Q: The target is the bacterial UPF0235 protein EPO02_10025: MAGKAAARPQATLSVRVQPRASRNEVAGLVGDQLKIKLTAPPVEGEANDACLKFLADLLDLAPSRLEILRGEHSRTKLIRITGLTQAEVTALLAKNV

The starting antibody Fv, numbered sequentially along each chain, is: VH: QVQLVQSGAEVKKPGSSVKVSCKASGGLSNIRVLSWVRQAPGQGLEWMGWIKPSINFKNYAQKFQGRVIITADESSNTAYMELNSLKSEDTAVYYCAKLDITPLDDDDDDNIRALDIWGQGTMVTVSS VL: DIVLTQTPLSLPVSLGDQASISCRSSQSLLYSDGDTYLHWYLQKPGQSPKLLIYKVSNRFSGVPDRFSGSGSGTDFTLKISRVEAEDLGVYFCSQTDSNLRTTFGAGTKLELK

In silico complex, binder last:
């Protein structure tokens, strides 16, 4: 397929992280906040990398399409997503979580 | 080269459960999405659900919600589909199949989203 | 759920005939990314299904030129320009939605007259 004709859409997602879990998994959706469990320890860089990799797999995006906007030092993080509209992210989570 | 090799045929009684295995010979880590599809004798194909093994994330067809459990064990490179409360209409060949999907990145992607590699199928017969 | 309706359900042919199989979707399959994830599979007797055409018109690796797909929106067609014996079997259209859920048409059996 030829290159995309228009600018890539963007969305945001609030995520709550539970580190040191027994496995990586979605734990739920409370309002618009996605709760996830990660095996990674609560060491800032490791938890953040694991969170972005998890979300990339969940959304079928390369990790470069995701960045932490807020909450780099917090269990609650706001993530920017490039490549999906807000409606697409909301629908994906509502139907699959 | 990924190959999907499934467990052998099973005969089950109504009300019981079956658990079909699907081993990825090239490694389950090379499969982003693994789907399960069944086919009753002489009938068409029916999608049951999928799993993203790396994040243990599942999605089931509404018809099977509550009866199907799809799991994956990356250490053995094997995924499983368990169907509970079996009925005669569950008699079918059960397939695992890889969904061909590429994560979207900064370059242009050609995302296929088709089932490109199929297991050989597992016949499950439910009879009294 | 999206429903795919195939016609005909049975298509008797002679070798060398052109064959045409229709797949109609209950809703548009054109997504916001500009793609349509409508695919065709061939299942030969005693075998697993095999991917034939993906995203409406793209031949999968190893699929002969005599197979072509076309269509848009809700109406799609698979054509075989000259049927060979190896083409006999059941053809399924399928769609994959934005949540990676799949539905299939009921199938079209391509068989000799």
């Amino acid at each position: 397929m030829a290159g995309k004709a228009a600018a890539r859409p963007q969305a945001t997602l609030s995520v709550r992280v539970q580190p040191r879990a027994s496995r990586n998994e979605v734990a739920g959706l409370v309002g618009d906040q996605l709760k996830i469990k990660l095996t990674a320890p609560p060491v800032e860089g490791e938890a953040n990398d694991a969170c972005l990799k998890f979300l990339a797999d969940l959304l079928d995006l390369a990790p470069s399409r995701l960045e932490i906007l807020r909450g780099e030092h917090s269990r609650t993080k706001l993530i920017r997503i490039t490549g999906l509209t807000q409606a697409e992210v909301t629908a994906l989570l509502a139907k699959n979580v | 080269q990924v190959q999907l090799v499934q467990s052998g045929a099973e005969v089950k009684k109504p009300g019981s459960s079956v658990k079909v295995s699907c081993k990825a010979s090239g490694g389950l880590s090379n499969i982003r999405v693994l789907s399960w599809v069944r086919q009753a004798p002489g009938q068409g194909l029916e999608w049951m659900g999928w799993i993203k093994p790396s994040i243990n994330f599942k999605n089931y067809a509404q018809k099977f919600q509550g009866r199907v459990i799809i799991t994956a064990d990356e250490s053995s490179n094997t995924a499983y589909m368990e169907l509970n409360s079996l009925k005669s209409e569950d008699t079918a060949v059960y397939y695992c199949a890889k969904l061909d999907i590429t994560p979207l990145d900064d370059d242009d992607d050609d995302n296929i989203r088709a089932l490109d590699i199929w297991g050989q199928g597992t016949m499950v017969t439910v009879s009294s | 759920d999206i429903v795919l309706t195939q016609t005909p359900l049975s298509l008797p042919v002679s070798l060398g005939d052109q064959a045409s199989i229709s797949c109609r979707s209950s809703q548009s399959l054109l997504y916001s990314d500009g793609d349509t994830y409508l695919h065709w599979y061939l299942q030969k007797p005693g075998q697993s299904p095999k991917l034939l055409i993906y995203k409406v018109s793209n031949r999968f690796s190893g699929v002969p030129d005599r197979f072509s797909g076309s269509g848009s929106g809700t109406d799609f067609t698979l054509k075989i320009s000259r049927v060979e014996a190896e083409d006999l079997g059941v053809y399924f259209c399928s769609q994959t939605d934005s949540n990676l859920r799949t539905t299939f048409g009921a199938g079209t059996k391509l068989e000799l007259k």

A: All structures and binding effects here are predicted by computation rather than measured in a laboratory.

Q: The first variant puts tyrosine in place of heavy-chain Arg32, which forms a salt bridge with target Asp57, and phenylalanine in place of heavy-chain Leu104, which rests against target Leu61 and makes backbone hydrogen bonds with Asp60 and Ala62. What happens?

A: Predicted affinity falls sharply, and the complex cannot be modelled reliably. Tyrosine lacks the charge to pair with Asp57, a plausible cause, though the bulkier phenylalanine may contribute.

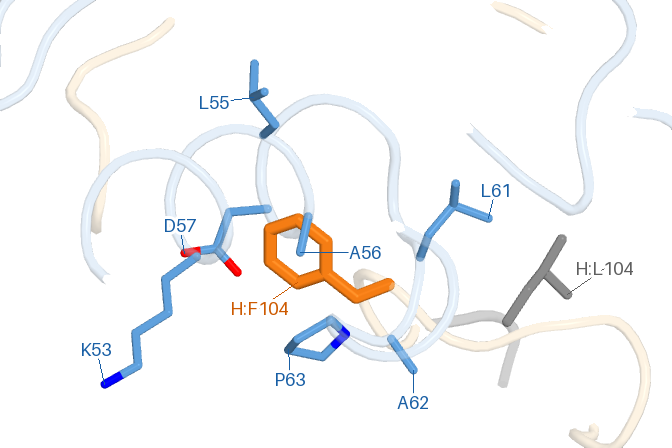
Phenylalanine in place of heavy-chain Leu104, overlaid on the earlier pose near target Leu61 and Ala62, with the old side chain gray, the new orange and the target blue. These views use one predicted model apiece and draw its polar contacts as dashes; the text follows the consensus of the predictions, so the two can differ.

Q: What about methionine in place of heavy-chain Asp110, which has no stable target contact, and lysine in place of light-chain Leu100, which grazes target Asp60?

A: This is a better predicted binder and becomes the baseline. Lys100 forms a salt bridge with Asp60, while Met110 makes no lasting contact. The new charge pair is the likelier explanation, although the swaps are not separated.

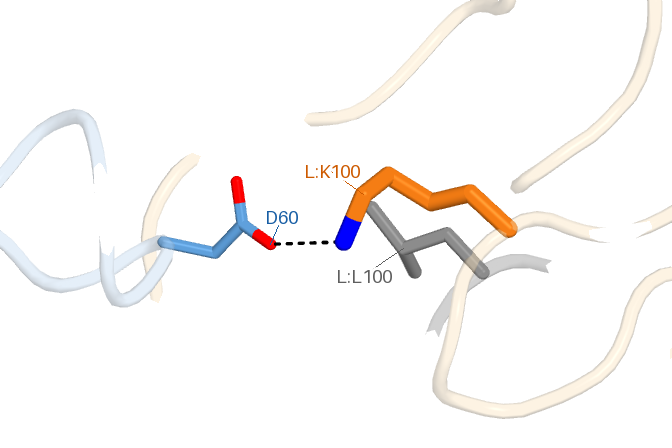
Lysine in place of light-chain Leu100, beside target Asp60.

Q: Heavy-chain Ile55 nestles against target Phe54, Asp57 and Leu58, and heavy-chain Asn59 hydrogen-bonds to target Asn96. Suppose they become threonine and tyrosine, respectively?

A: A large predicted loss follows. Thr55 keeps the same neighbors, but Tyr59 lies against target Leu92 and Lys95, and the pose shifts. Despite some new contacts, hydrogen bonds vanish between heavy-chain Lys52 and target Leu58, and between light-chain Asn99 and target Asn96. Small, polar threonine may cover the hydrophobic patch poorly, or tyrosine may displace the loop.

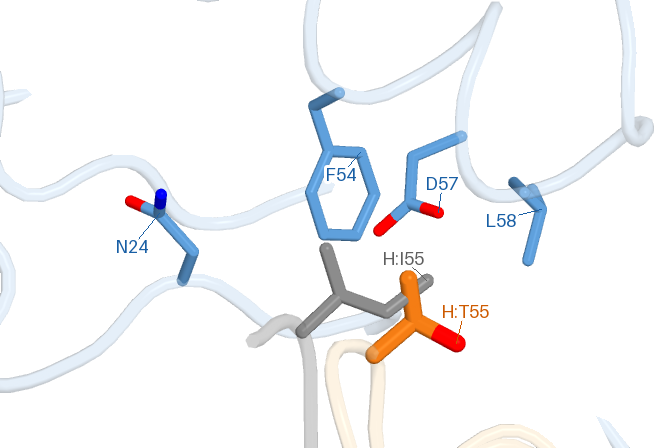
Threonine in place of heavy-chain Ile55, near target Phe54, Asp57 and Leu58.

Q: And leucine in place of that Ile55, with proline in place of heavy-chain Ser54, which hydrogen-bonds to target Asp57?

A: The variant is far inferior by the score. Leu55 touches the same patch, but Pro54 only brushes target Asn24. The same Lys52 and Asn99 hydrogen bonds disappear, as does one from heavy-chain Asn56 to target Glu25. Proline cannot donate a hydrogen bond and may distort CDR-H2, while leucine's different branching could also matter.

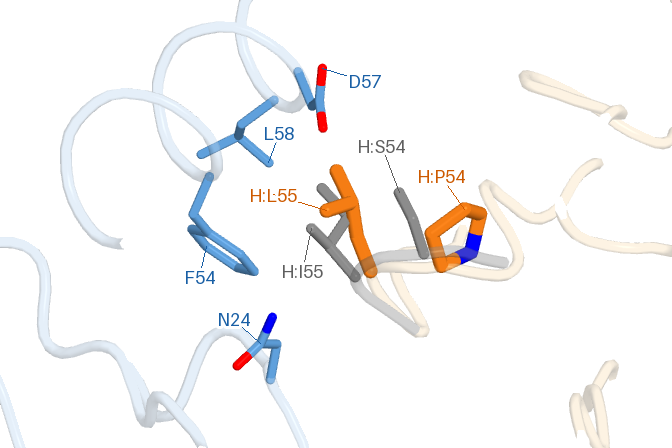
Leucine in place of heavy-chain Ile55 and proline in place of Ser54, near target Asn24, Phe54, Asp57 and Leu58.

Q: In heavy-chain CDR-H3, Ile101 now lightly touches target Asp60, and Asp106 forms salt bridges with target Arg8 and Arg65. How does a variant with Tyr101 and Thr106 fare?

A: Predicted affinity is about unchanged, so the baseline stays. Tyr101 settles against Asp60, and Thr106 loses the salt bridges. Neighboring heavy-chain Asp105 pairs with Arg65 instead, which may compensate.

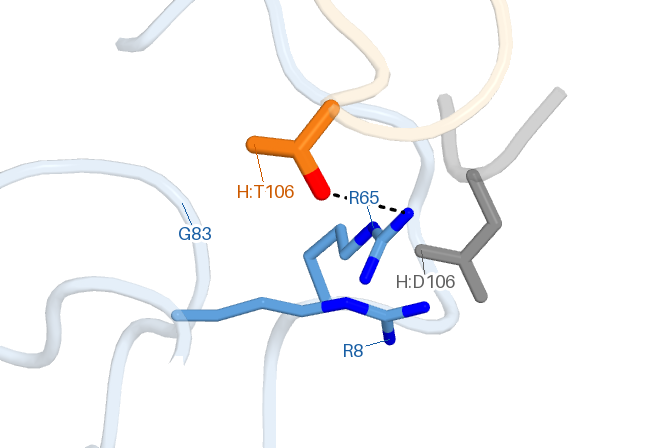
Threonine in place of heavy-chain Asp106, with the old binder overlaid on the new pose near target Arg8 and Arg65.

Q: Heavy-chain Pro103 leans on target Leu61, while heavy-chain Asp105 touches target Ala62 and hydrogen-bonds through its backbone to Arg65. What do glycine at 103 and proline at 105 do?

A: They are expected to reduce affinity. Neither holds a target contact, and heavy-chain Leu104 between them loses its backbone hydrogen bonds and its contact with Leu61. Glycine adds flexibility and proline restricts the backbone, so together they probably reshape the loop.

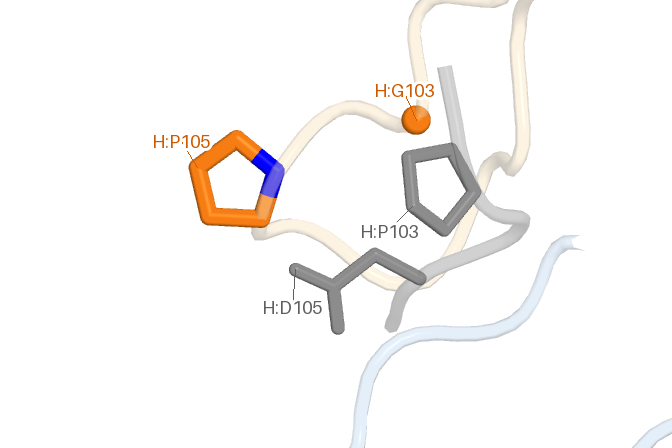
Proline in place of heavy-chain Asp105 and glycine in place of Pro103, with the old binder overlaid on the new pose.

Q: What if asparagine takes the place of heavy-chain Ile55, against target Phe54 and Leu58, and glutamine that of light-chain Asn99, which hydrogen-bonds to target Asn96?

A: The result is a much poorer predicted binder, with no dependable docking arrangement. A polar amide probably suits that hydrophobic patch badly. Every variant altering Ile55 so far fares much worse, though each carries another swap.

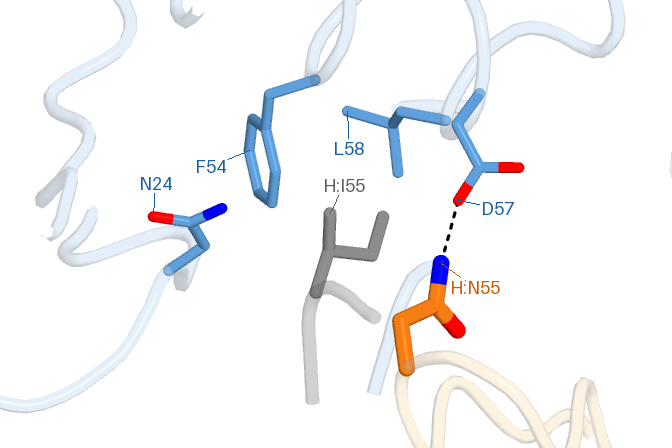
Asparagine in place of heavy-chain Ile55, near target Phe54, Asp57 and Leu58.

Q: Neither heavy-chain Met110 nor light-chain Tyr31 keeps a target contact. What comes of aspartate in place of both?

A: Predicted affinity falls. Neither aspartate engages the target, so contacts do not explain it. Extra negative charge might be unwelcome when the target presents Asp57 and Asp60, but that is conjecture.

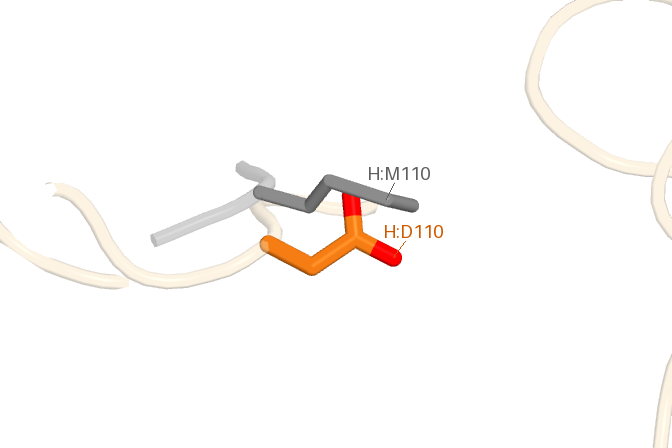
Aspartate in place of heavy-chain Met110.

Q: Next comes tyrosine in place of heavy-chain Ser54, hydrogen-bonded to target Asp57, with asparagine in place of heavy-chain Asp106, paired with target Arg8 and Arg65. What is the outcome?

A: It is a large predicted gain, and both swaps enter the baseline. Tyr54 lies against target Asn24, Lys53 and Phe54 and makes a backbone hydrogen bond with Asn24. Asn106 has no stable contact, and hydrogen bonds from heavy-chain Asn56 and Asn59 are lost. The broad aromatic surface probably outweighs these losses, particularly since the earlier variant lacking Asp106 shows no gain.

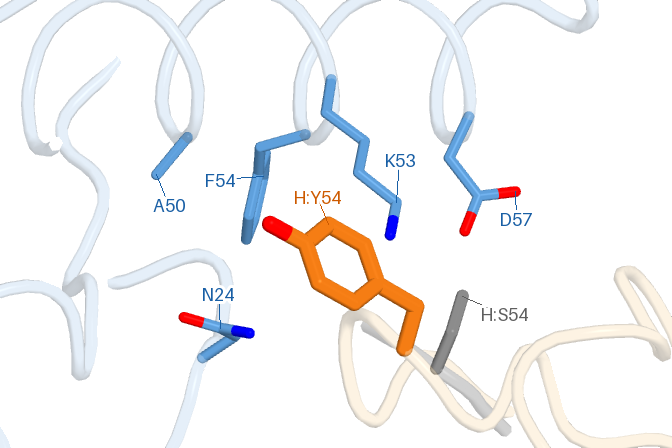
Tyrosine in place of heavy-chain Ser54, near target Asn24, Lys53 and Phe54.

Q: Heavy-chain Arg32 now hydrogen-bonds to the backbone of target Ala56 as well as pairing with Asp57, and heavy-chain Asn56 skims target Arg23, Asn24 and Glu25. How about aspartate at 32 and serine at 56?

A: This variant is far inferior by the score, and its placement on the target is uncertain. Reversing the charge opposite Asp57 likely turns attraction into repulsion.

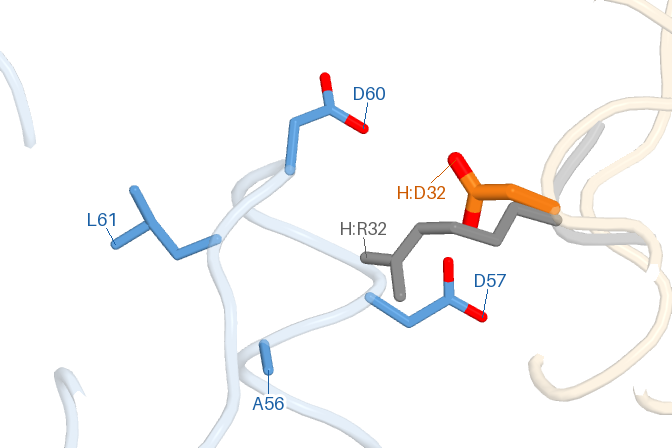
Aspartate in place of heavy-chain Arg32, overlaid on the earlier pose near target Ala56, Asp57 and Asp60.

Q: And isoleucine in place of that Asn56, with aspartate in place of light-chain Ser98, which just reaches target Lys95?

A: Predicted affinity falls steeply, even though Asp98 forms a salt bridge with Lys95. Ile56 makes no lasting contact. The contacts leave the size of the loss unexplained, though a beta-branched residue might strain the CDR-H2 turn.

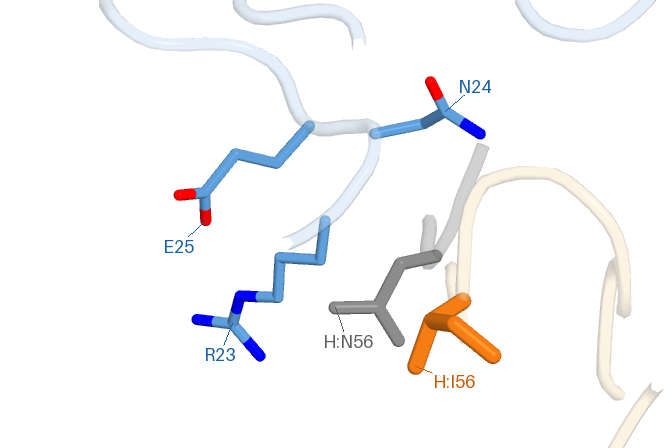
Isoleucine in place of heavy-chain Asn56, near target Arg23, Asn24 and Glu25.

Q: Heavy-chain Lys52 pairs with target Asp60 and hydrogen-bonds to the backbone of Asp57 and Leu58, whereas light-chain Asp33 has no stable contact. What of isoleucine at 52 and tryptophan at 33?

A: They are expected to reduce affinity greatly, and no trustworthy complex emerges. Lysine's amino group seems well suited to the carboxylate and exposed carbonyls at this target helix's end, and isoleucine can satisfy none of them. Tryptophan's share is unknown.

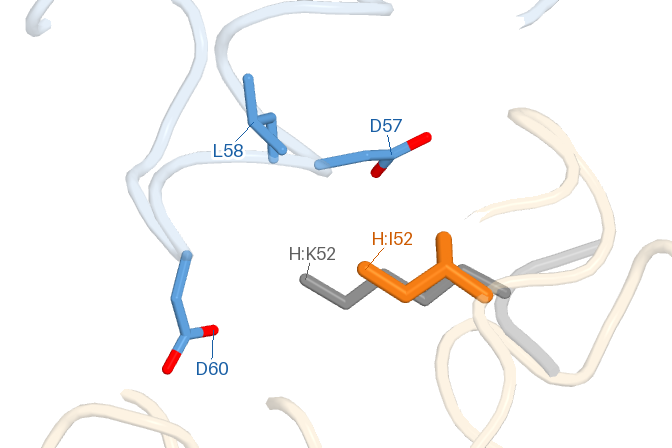
Isoleucine in place of heavy-chain Lys52, near target Asp57, Leu58 and Asp60.

Q: Suppose tyrosine goes in place of heavy-chain Asn56, skimming target Arg23 through Glu25, and histidine in place of heavy-chain Pro103, resting on target Leu61 and Ala62?

A: The variant is roughly level by the score and is not kept. Tyr56 lies against Arg23, while His103 retains Leu61 but not Ala62. Both positions may tolerate a larger ring, or the effects may cancel.

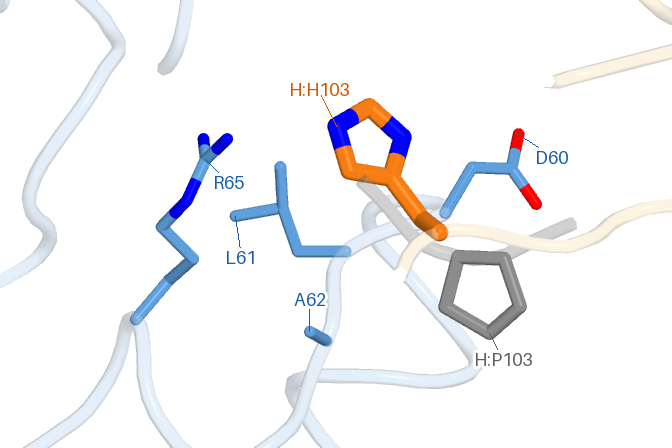
Histidine in place of heavy-chain Pro103, near target Leu61 and Ala62.

Q: What about lysine in place of heavy-chain Arg32, which holds target Ala56 and Asp57, and arginine in place of heavy-chain Lys52, which holds target Asp57, Leu58 and Asp60?

A: It is a much poorer predicted binder, although both charges are preserved. Lys32 loses its hold on the target. Arg52 forms salt bridges with Asp57 and Asp60 but gives up the Leu58 backbone bond. Reach and hydrogen-bond geometry apparently matter alongside charge.

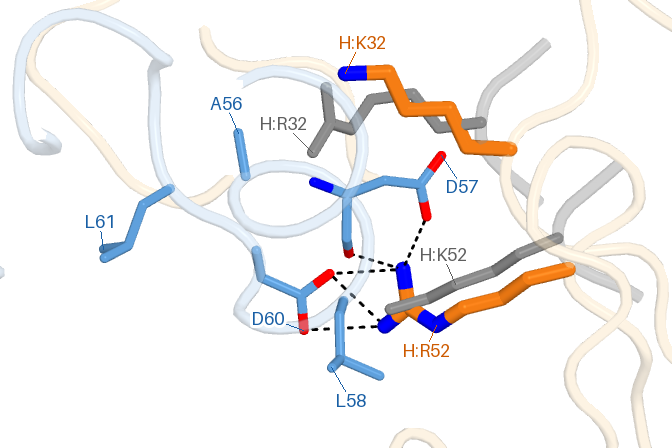
Arginine in place of heavy-chain Lys52 and lysine in place of Arg32, near target Ala56, Asp57, Leu58 and Asp60.

Q: Heavy-chain Leu104 now only brushes target Ala62 and Arg65, and light-chain Asn99 grazes target Lys95 and Asn96. What happens with tyrosine at 104 and aspartate at 99?

A: Predicted affinity hardly moves, and the baseline stands. Tyr104 lightly touches target Leu61, and Asp99 sits against Lys95 in a salt bridge. That pair may be too exposed to water to add much.

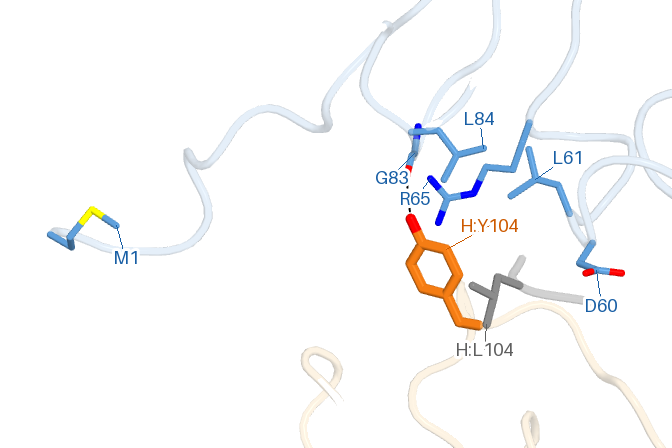
Tyrosine in place of heavy-chain Leu104, near target Asp60, Leu61 and Arg65.

Q: Which design is best overall?

A: The one carrying heavy-chain Tyr54, Asn106 and Met110 with light-chain Lys100. It is a far better predicted binder than the start, with a confidently modelled interface: VH: QVQLVQSGAEVKKPGSSVKVSCKASGGLSNIRVLSWVRQAPGQGLEWMGWIKPYINFKNYAQKFQGRVIITADESSNTAYMELNSLKSEDTAVYYCAKLDITPLDNDDDMNIRALDIWGQGTMVTVSS VL: DIVLTQTPLSLPVSLGDQASISCRSSQSLLYSDGDTYLHWYLQKPGQSPKLLIYKVSNRFSGVPDRFSGSGSGTDFTLKISRVEAEDLGVYFCSQTDSNKRTTFGAGTKLELK

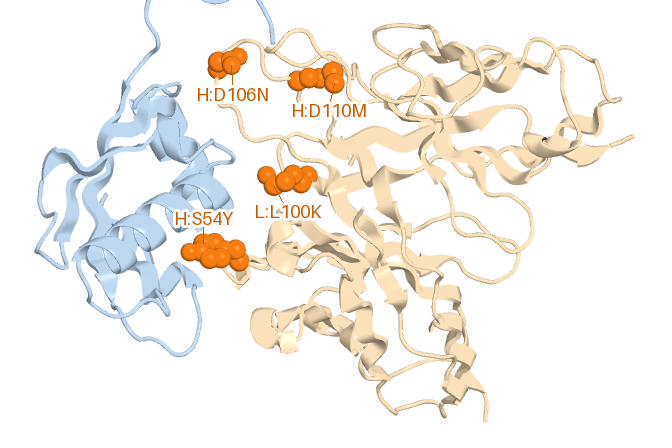
The whole final complex, with the target pale blue, the binder pale orange and side chains that differ from the start as orange spheres.

Q: What does this target want from a binder?

A: The predictions favor positive side chains around target Asp57 and Asp60: arginine at heavy-chain 32, and lysine at heavy-chain 52 and light-chain 100. They also favor hydrophobic cover from the heavy chain, with Tyr54 over target Asn24, Lys53 and Phe54, Ile55 against target Phe54 and Leu58, and Phe57 against target Val26 and Leu58. In CDR-H3, Pro103 and Asp105 hold the target stretch from Leu61 to Ser64.

Since the swaps come in pairs, individual blame is tentative. Still, the predictions argue against removing or exchanging the heavy-chain charges at 32 and 52, replacing Ile55, or introducing proline or glycine where these loops meet the target. Salt bridges from heavy-chain 106 appear dispensable, and variants adding one to target Lys95 show no predicted gain.